Side chain swaps in a nanobody designed against ribosomal protein bL21

The target was bL21, a protein of the bacterial large ribosomal subunit: MYAVIKTGGKQYRVAAGEKLKVEQLAGEVGAAVTIGDVLLVSDGEALRVGAPRVTGASVTATVLAHGRGDKIGIFKMRRRKHYRKNQGHRQNYTELRIDSING

The starting binder was a nanobody of 122 residues: EVQLVESGGGLVQPGGSLRLSCAASGFTEDDDYMSWVRQAPGKGLEWIGRIFSSGRTFYNPSLKSLVTISRDNSKNTLYLQMNSLRAEDTATYYCARLEVDRRDPGRVQMIWGQGTTVTVSS

The two are predicted to dock like this:
């Protein structure tokens, strides 16, 4: 069983027990978050498709962390062999654990 | 760029049959499945069924006796065969696929075709 959710302008395939990084969300570490923008729910043989949202569906998750992601580039490893400039990505993210797919 | 183009819609009499096609292009990775979905005028989306790259199919139980989904992998084409059509089958029919990001497999994009309209009327 999985769902496709939309958050921060991006779509993610999620299943209960999985972790993922999404565009930054509000909430303290340890808090529960409910994501109502569910575009699709796959439940064994059945598929529910939203127009644009699946009515009555939601995903409950727990905030694990907030942070800034780095862009991983082979370019950094090859640049003049040893000279590297730390170029942290400015994309803020929230790491979630998916607790349940409801509806 | 991934594109899905449906065709084969039109006017058909009650009791008739119709085969819809969905030509897929612009992707290089196999997905787990592709789907047919329809929307009757003034109604929400109704899932018809899906077919996996293996050829295995799953159907909406309420439509299972009316439809058959197949695919031709050599042409990247998905088909929907509909039989014994009724006025209530009047709808716009879409194919859809879930595109998975290879570098971030948690991220996906739902890709829809433009739809093809089927009208069942005397």
């Amino acid at each position: 069983m999985y769902a496709v959710i939309k958050t921060g302008g991006k779509q993610y395939r999620v299943a209960a027990g999985e972790k993922l990084k999404v565009e930054q969300l509000a909430g303290e570490v340890g808090a529960a978050v409910t994501i109502g923008d569910v575009l699709l729910v796959s439940d064994g043989e059945a598929l529910r498709v939203g127009a644009p949202r699946v009515t009555g569906a939601s995903v409950t998750a727990t905030v694990l962390a907030h942070g800034r992601g780095d862009k991983i580039g082979i370019f950094k490893m090859r640049r003049r062999k040893h000279y590297r400039k730390n170029q942290g990505h400015r994309q803020n993210y929230t790491e979630l654990r998916i607790d349940s797919i409801n509806g | 760029e991934v594109q899905l183009v449906e065709s084969g819609g039109g006017l058909v009499q009650p009791g008739g049959s119709l085969r819809l096609s969905c030509a897929a292009s612009g992707f290089t990775e196999d997905d787990d499945y592709m789907s047919w979905v329809r929307q009757a005028p003034g109604k929400g989306l109704e899932w018809i069924g899906r077919i996996f790259s293996s050829g295995r199919t799953f159907y909406n139980p309420s439509l299972k006796s009316l439809v058959t989904i197949s695919r031709d992998n050599s042409k990247n084409t998905l088909y929907l065969q509909m039989n014994s059509l009724r006025a209530e089958d009047t709808a716009t029919y879409y194919c859809a696929r879930l595109e998975v990001d290879r570098r971030d497999p948690g991220r996906v994009q739902m890709i829809w075709g433009q739809g093809t309209t089927v009208t069942v009327s005397s």

Residues are numbered sequentially along each chain, without an antibody numbering scheme. Every structure and every effect on binding described here was computed, and none was measured in a laboratory.

The site lay mostly on the target's beta strands. The nanobody's CDR3 loop ran alongside target residues Lys10 to Arg13, pairing with them through backbone hydrogen bonds and resting side chains on target Val4 and Leu40. CDR1, CDR2 and several framework residues covered a second stretch of the target, from Ser42 to Ala51, and CDR1 also reached target Tyr2 and Arg13. Each mutant was built on the current lead, meaning the best design up to that point, and compared with it.

The first mutant was Arg107Trp, in CDR3. The arginine had lain against target Lys10 and Tyr12, its positive charge close to the lysine's. Predicted binding went down sharply. The mutant could not be placed reliably on the target, so there were no new contacts to read. Removing a charge repulsion can help, but here a rigid indole may have fitted poorly where a long, flexible side chain had been.

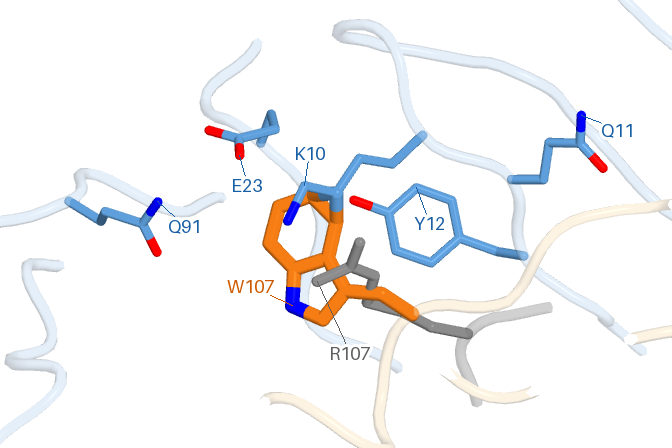
Arg107Trp near target Lys10, Gln11 and Tyr12, with the old side chain in gray, the new one in orange and target residues in blue. The close-ups each come from a single predicted structure, whose polar contacts are dashed; some don't hold up in repeat predictions, and the text doesn't count them.

Arg103Tyr changed a CDR3 residue that had no consistent contact with the target. Against the current lead, predicted binding was roughly a tie. The tyrosine leaned on target Phe75, but this contact outside the main site apparently added little, and the swap was not kept.

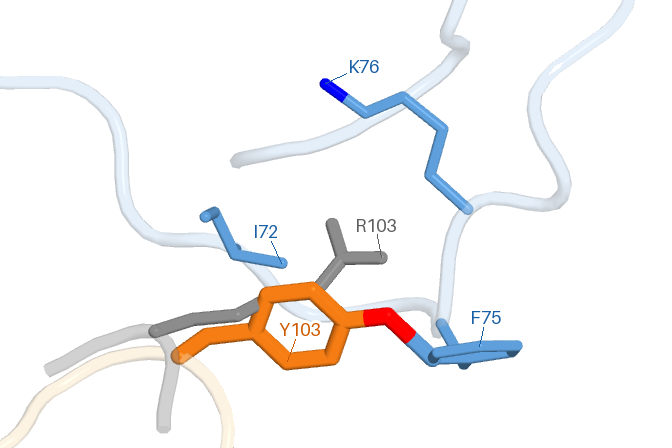
Arg103Tyr with target Ile72, Phe75 and Lys76.

Phe58Lys + Leu98Tyr + Gly106Ile altered CDR2 and CDR3 together. Phe58 had rested on target Glu45, Leu98 had touched target Val4, and Gly106 had shared a backbone hydrogen bond with target Arg13. This mutant was predicted to engage the target far less strongly than the current lead did. No dependable complex emerged, and the loss could not be assigned to any one swap.

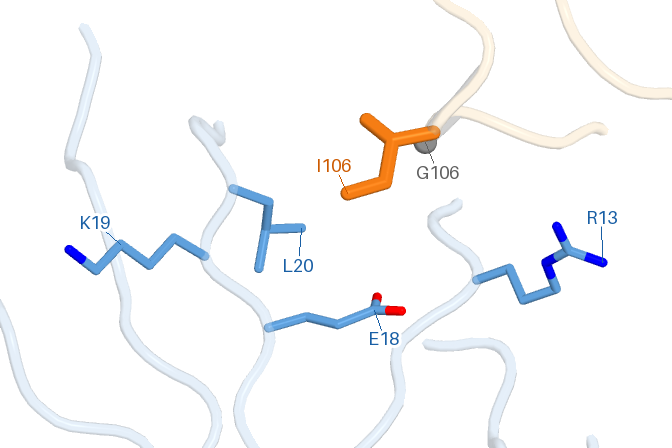
Gly106Ile with target Arg13, Glu18, Lys19 and Leu20.

Met110Leu replaced a CDR3 methionine whose side chain sat on target Leu40 and whose backbone hydrogen-bonded to target Gln11. In the modelled complex, this was a strongly affinity-enhancing change, and the mutant became the current lead. Leucine kept both contacts, and binder Arg50 now also touched target Leu47. So small a difference in contacts hardly explains the size of the gain. Leucine has fewer rotatable bonds than methionine and may have filled this hydrophobic spot with less loss of freedom.

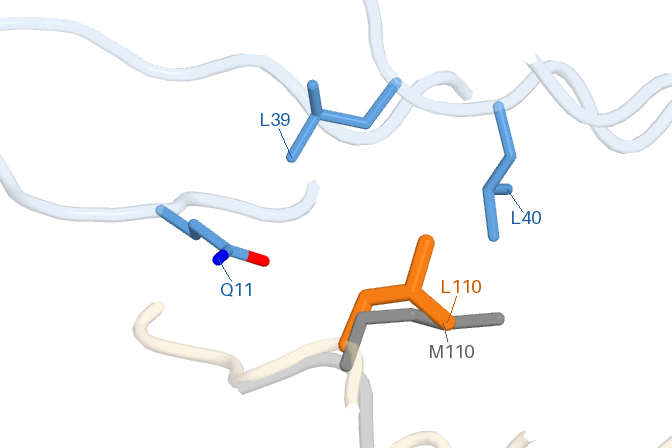
Met110Leu with target Gln11, Leu39 and Leu40.

Arg107Trp then came up on the Leu110 background, where the arginine still lay against target Lys10 and Tyr12. Were it adopted, the prediction said, the target would be held much more weakly. Once again there was no trustworthy bound arrangement, which suggests that the gain at position 110 could not make up for this swap.

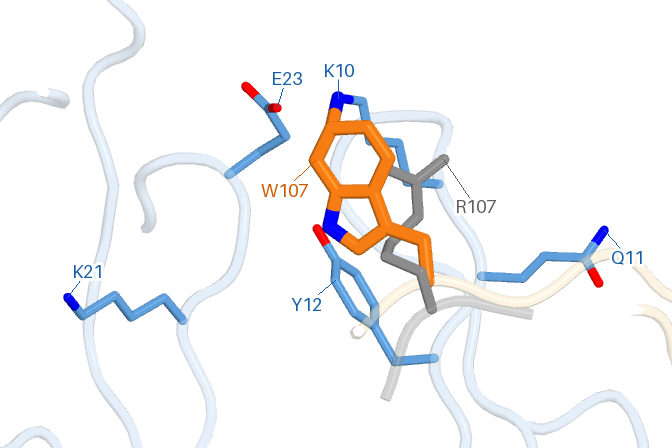
Arg107Trp with target Lys10, Gln11, Tyr12, Lys21 and Glu23.

Tyr33Phe + Phe58Arg + Leu110Asn changed a residue in each CDR. Tyr33 had hydrogen-bonded to target Tyr2 and touched target Leu47, Phe58 had met target Glu45, and Leu110 had contacted target Gln11 and Leu40. Computed binding fell steeply, and the binder's position became uncertain. A polar asparagine facing target Leu40 is a plausible cause, though the other swaps may have contributed.

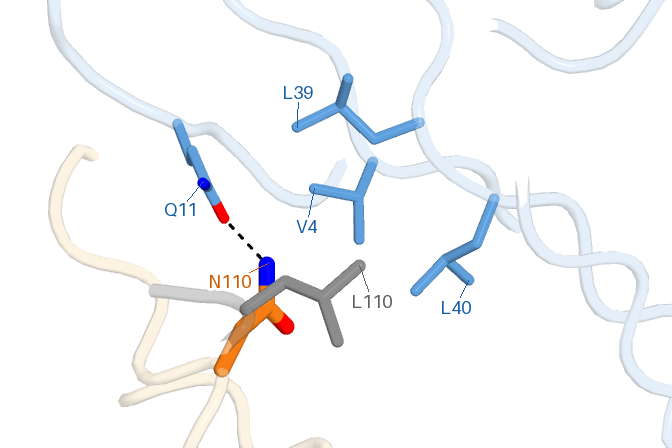
Leu110Asn with target Val4, Gln11, Leu39 and Leu40.

Next came Phe58Glu + Val108Gln + Leu110Gln. Val108 had sat in the middle of the CDR3 contact, touching target Val4, Gln11, Tyr12 and Arg13 and pairing its backbone with that of Gln11. Phe58 and Leu110 had rested on target Glu45 and Leu40, respectively. In predicted binding, the advantage went to the current lead by a wide margin. The mutant found no convincing place on the target. It traded two hydrophobic CDR3 side chains for amides and put an acid near target Glu45, and any of these could have hurt.

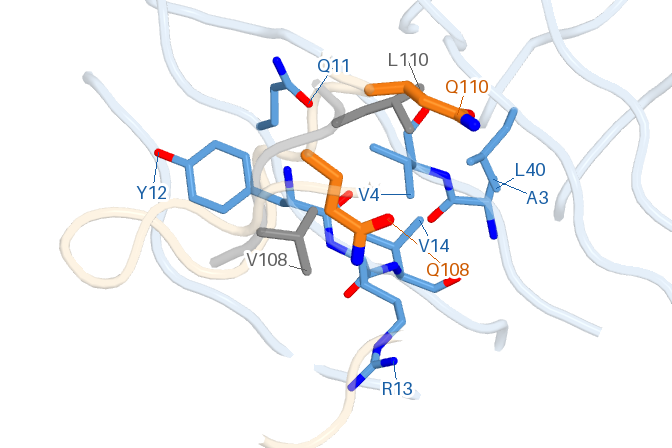
Val108Gln + Leu110Gln laid onto the earlier design's pose, with target Val4, Gln11, Tyr12, Arg13 and Leu40.

Arg107Asn put a short, neutral side chain in place of the arginine beside target Lys10 and Tyr12. The mutant was modelled as engaging the target much less strongly than the current lead did, with no reliable geometry to inspect. Since both a large and a small neutral residue had lost, the arginine's packing was probably worth more than its repulsion cost.

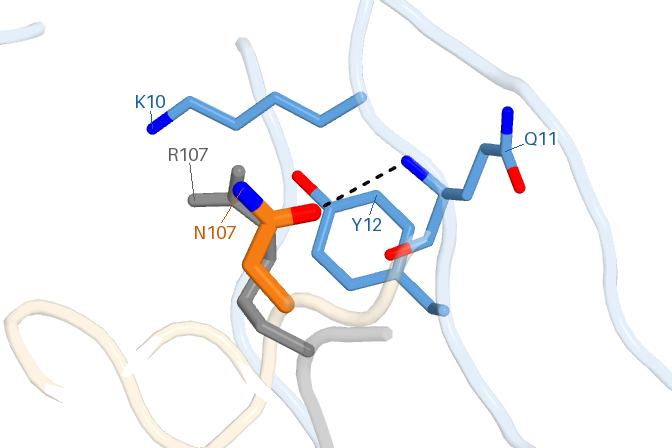
Arg107Asn with target Lys10, Gln11 and Tyr12.

Arg50Tyr changed a CDR2 arginine that had hydrogen-bonded to target Ser42 and the backbone of target Gly44 and Glu45, while touching target Leu47. For the computed complex, this was a severely affinity-reducing change, and the binding mode was left unresolved. Arginine can donate hydrogen bonds in several directions to a loop like this one, which a tyrosine hydroxyl presumably could not match.

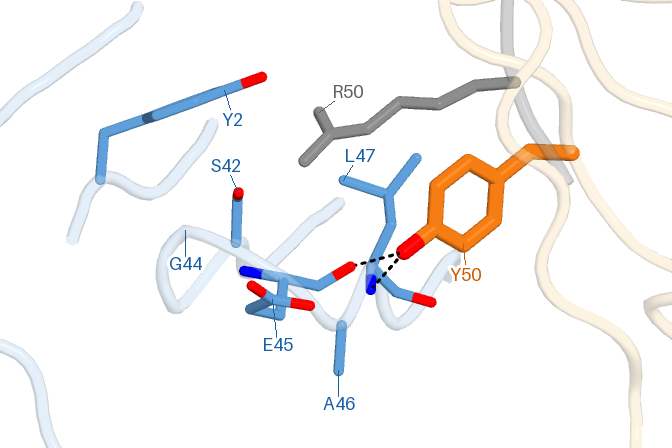
Arg50Tyr with target Ser42, Gly44, Glu45 and Leu47.

Ser35Lys lengthened a CDR1 residue that had only grazed target Leu47. With this swap adopted, the target would be expected to be held more weakly. The lysine reached target Leu40 and Leu47, but binder Tyr33 lost both its hydrogen bond to target Tyr2 and its contact with Leu47. The lysine seems to have crowded its neighbor while bringing a charge onto a hydrophobic patch.

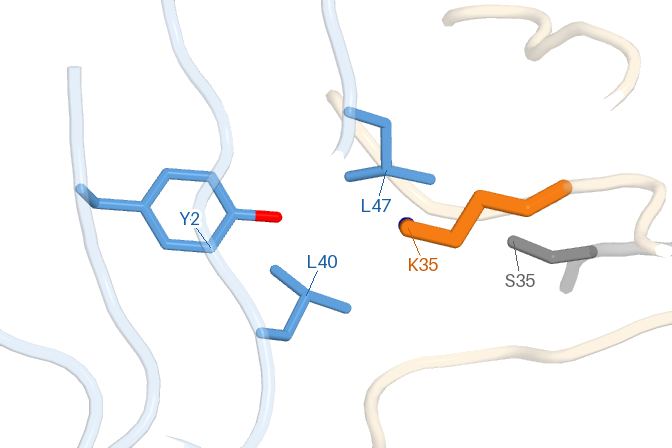
Ser35Lys with target Tyr2, Leu40 and Leu47.

Leu110His was a single swap at the residue that covered target Leu40 and bonded through its backbone to target Gln11. Modelled binding dropped a long way, and no credible complex formed. Histidine is flat and fairly polar, so the result pointed to a preference for an aliphatic side chain here, consistent with the combinations that had carried asparagine or glutamine.

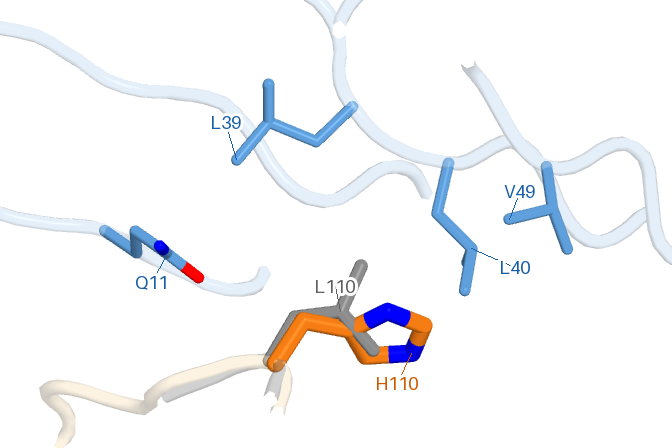
Leu110His with target Gln11, Leu39, Leu40 and Val49.

Gly106Gln added a side chain where CDR3 had made only a backbone hydrogen bond with target Arg13. Set against the current lead, the mutant had the advantage in predicted binding and took its place. The glutamine kept the backbone bond, hydrogen-bonded to target Glu18 and the backbone of target Lys19, and lay against target Leu20. The backbone of binder Pro105 also gained a bond to target Arg13. The benefit likely came from reaching a further strand of the target without giving up the original pairing.

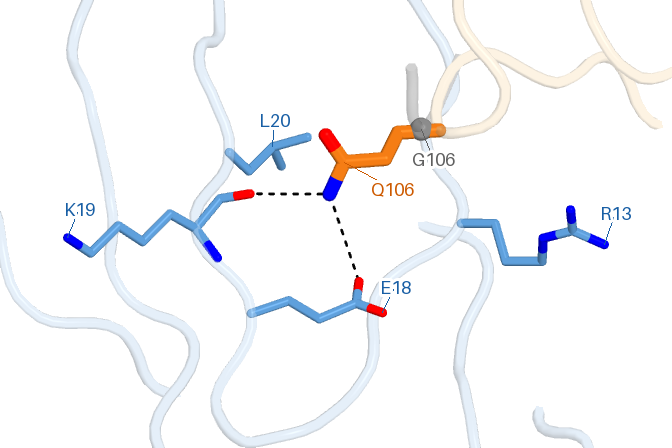
Gly106Gln with target Arg13, Glu18, Lys19 and Leu20.

Tyr33Phe + Phe58Asn + Arg103Tyr followed. Tyr33 had contacted target Tyr2 and Leu47, Phe58 had rested on target Glu45, and Arg103 had no regular partner. The mutant was predicted to engage the target more strongly than the current lead did, and all three swaps were carried forward. Phe33 stayed on target Leu47 without the hydrogen bond to Tyr2, Asn58 stayed on target Glu45, and Tyr103 made no lasting contact. Binder Leu98 settled against target Val4, as in the starting design, while binder Arg50 lost its bond to the target's Glu45 backbone. These contacts do not clearly explain the gain, and no single swap can be credited.

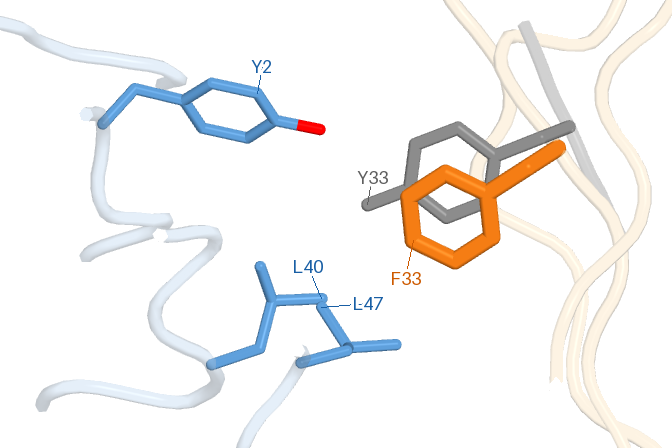
Tyr33Phe with target Tyr2, Leu40 and Leu47.

Thr57His + Leu98Val + Gln106Val changed a CDR2 threonine with no stable target contact, the leucine on target Val4, and the glutamine spanning target Arg13, Glu18, Lys19 and Leu20. In the modelled complex, the combination greatly reduced affinity. His57 found no steady partner and Val98 still touched target Val4, but Val106 kept only its backbone bond. Target Arg13 also lost its salt bridge to binder Asp32, its bond to binder Pro105 and its packing with binder Val108. That pattern casts suspicion on the short, branched valine at 106, although the swap was never tested alone.

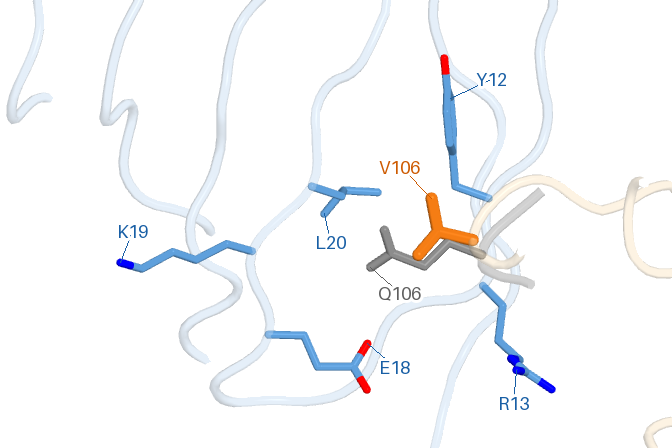
Gln106Val with target Tyr12, Arg13, Glu18, Lys19 and Leu20.

Val108Tyr put an aromatic ring at the position surrounded by target Val4, Gln11, Tyr12 and Arg13. Adopting it was predicted to loosen the hold on the target drastically. The binder had no well-defined placement, probably because a space suited to valine could not take a longer, more polar side chain. The earlier combination containing Val108Gln agreed with that reading.

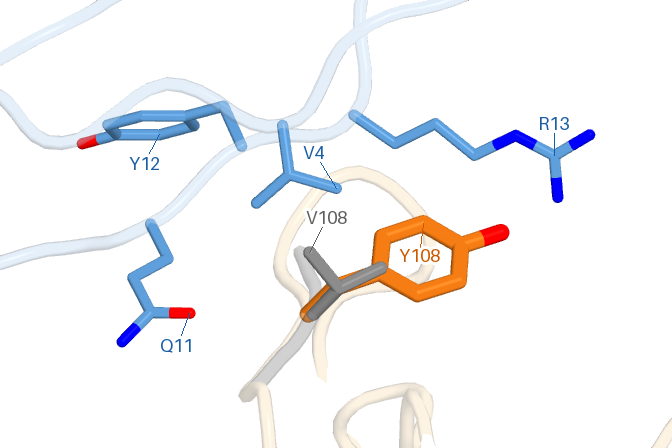
Val108Tyr with target Val4, Gln11, Tyr12 and Arg13.

Arg107Pro exchanged the arginine lying on target Lys10 and Tyr12 for an uncharged ring that restricts the backbone. Predicted binding went down. Proline still touched both residues, but its neighbors shifted. Binder Pro105 lost its bond to target Arg13, and binder Gln106 lost its backbone pairing with Arg13 and its bond to target Glu18. Gln106 instead touched target Tyr12 and made a different hydrogen bond to the Arg13 backbone. Proline apparently preserved the local packing at the expense of the loop's shape.

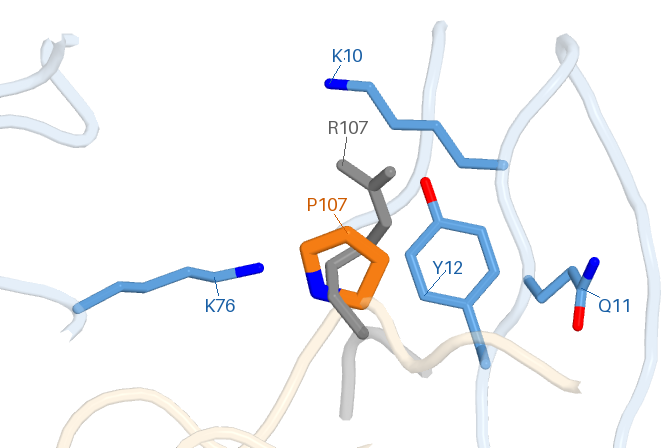
Arg107Pro, with the old binder laid onto the new pose, near target Lys10, Gln11, Tyr12 and Lys76.

Glu99Leu + Gln106His + Gln109Glu lay entirely in CDR3. Glu99 had no persistent contact, Gln106 had reached from target Arg13 across to Glu18, Lys19 and Leu20, and Gln109 had just brushed target Gln11. Predicted binding came out about level with the current lead, which stayed in place. His106 retained the glutamine's contacts except the bond to target Lys19, while positions 99 and 109 remained peripheral. Histidine seems able to do much of glutamine's job, though offsetting effects among the swaps cannot be excluded.

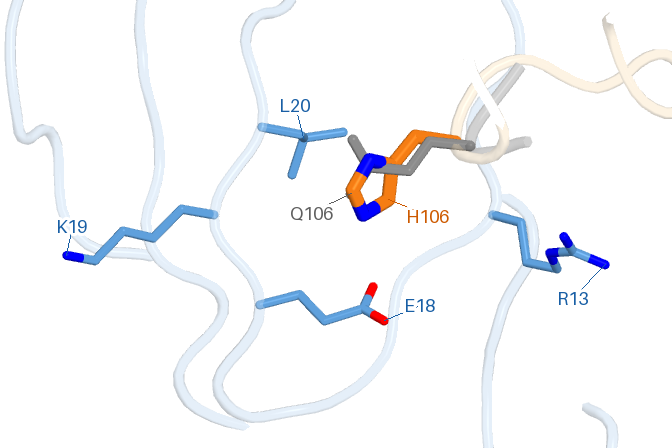
Gln106His with target Arg13, Glu18, Lys19 and Leu20.

Arg50Phe replaced the arginine that bonded to target Ser42 and the Gly44 backbone and leaned on target Leu47. Had it been adopted, the computed grip on the target would have been weaker. Phenylalanine kept only the Leu47 contact. Binder Asn58 picked up bonds to the backbone of target Gly44 and Glu45, while binder Pro105 lost its bond to target Arg13. As with tyrosine, the missing arginine hydrogen bonds were the likely cost. Asn58, absent from the Arg50Tyr mutant, may have softened the loss here.

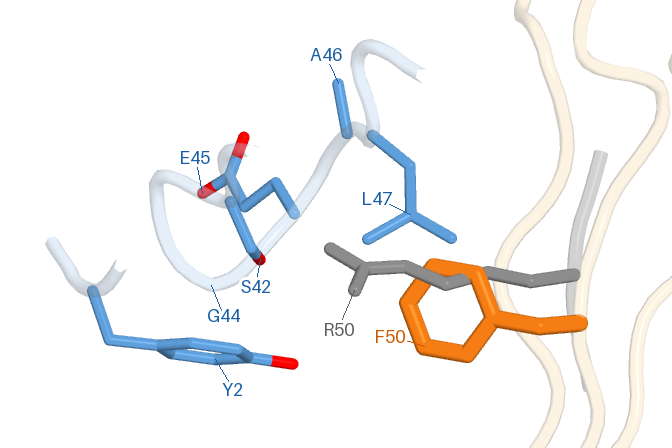
Arg50Phe with target Ser42, Gly44, Glu45 and Leu47.

The best design overall carried Tyr33Phe + Phe58Asn + Arg103Tyr + Gly106Gln + Met110Leu. It ranked far above the start in predicted binding, and its interface was modelled with confidence.

Its sequence was: EVQLVESGGGLVQPGGSLRLSCAASGFTEDDDFMSWVRQAPGKGLEWIGRIFSSGRTNYNPSLKSLVTISRDNSKNTLYLQMNSLRAEDTATYYCARLEVDRYDPQRVQLIWGQGTTVTVSS

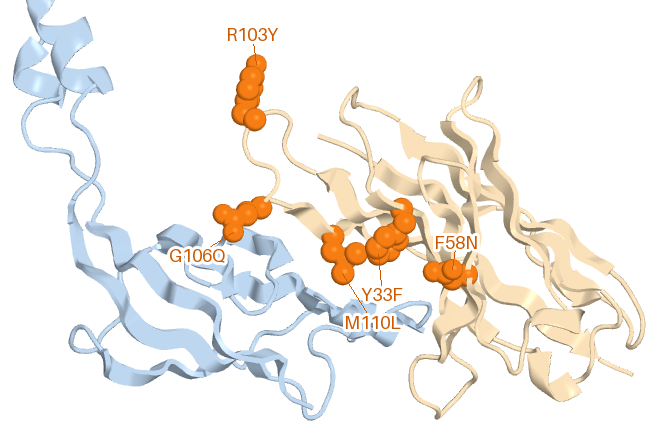
The whole final complex, with the target in pale blue, the binder in pale orange and side chains that differ from the start as orange spheres.

For this target, the predictions favor a CDR3 that pairs its backbone with target Gln11 and Arg13 and sets compact hydrophobic side chains on target Val4 and Leu40, with valine at binder position 108 and leucine at 110. At 106 they favor a polar side chain long enough to reach target Glu18 and Leu20, namely glutamine or possibly histidine. Arginine at 107 outranked every replacement tried, despite the nearby target Lys10. On the other side of the site, they favor binder Arg50 donating hydrogen bonds to target Ser42 and Gly44. The best design also kept an aromatic residue at 33 on target Leu47, the salt bridge from binder Asp32 to target Arg13, and the framework contacts of Leu45, Trp47 and Trp112, though the need for these was not tested.

The predictions argue against bulky or polar residues at binder positions 108 and 110, aromatic rings at 50, lysine at 35 and proline at 107. Valine and isoleucine at 106 also look unfavorable, with less certainty because they appeared only in combinations. A new contact was no guarantee of better predicted binding, particularly when it displaced contacts that neighboring residues already made.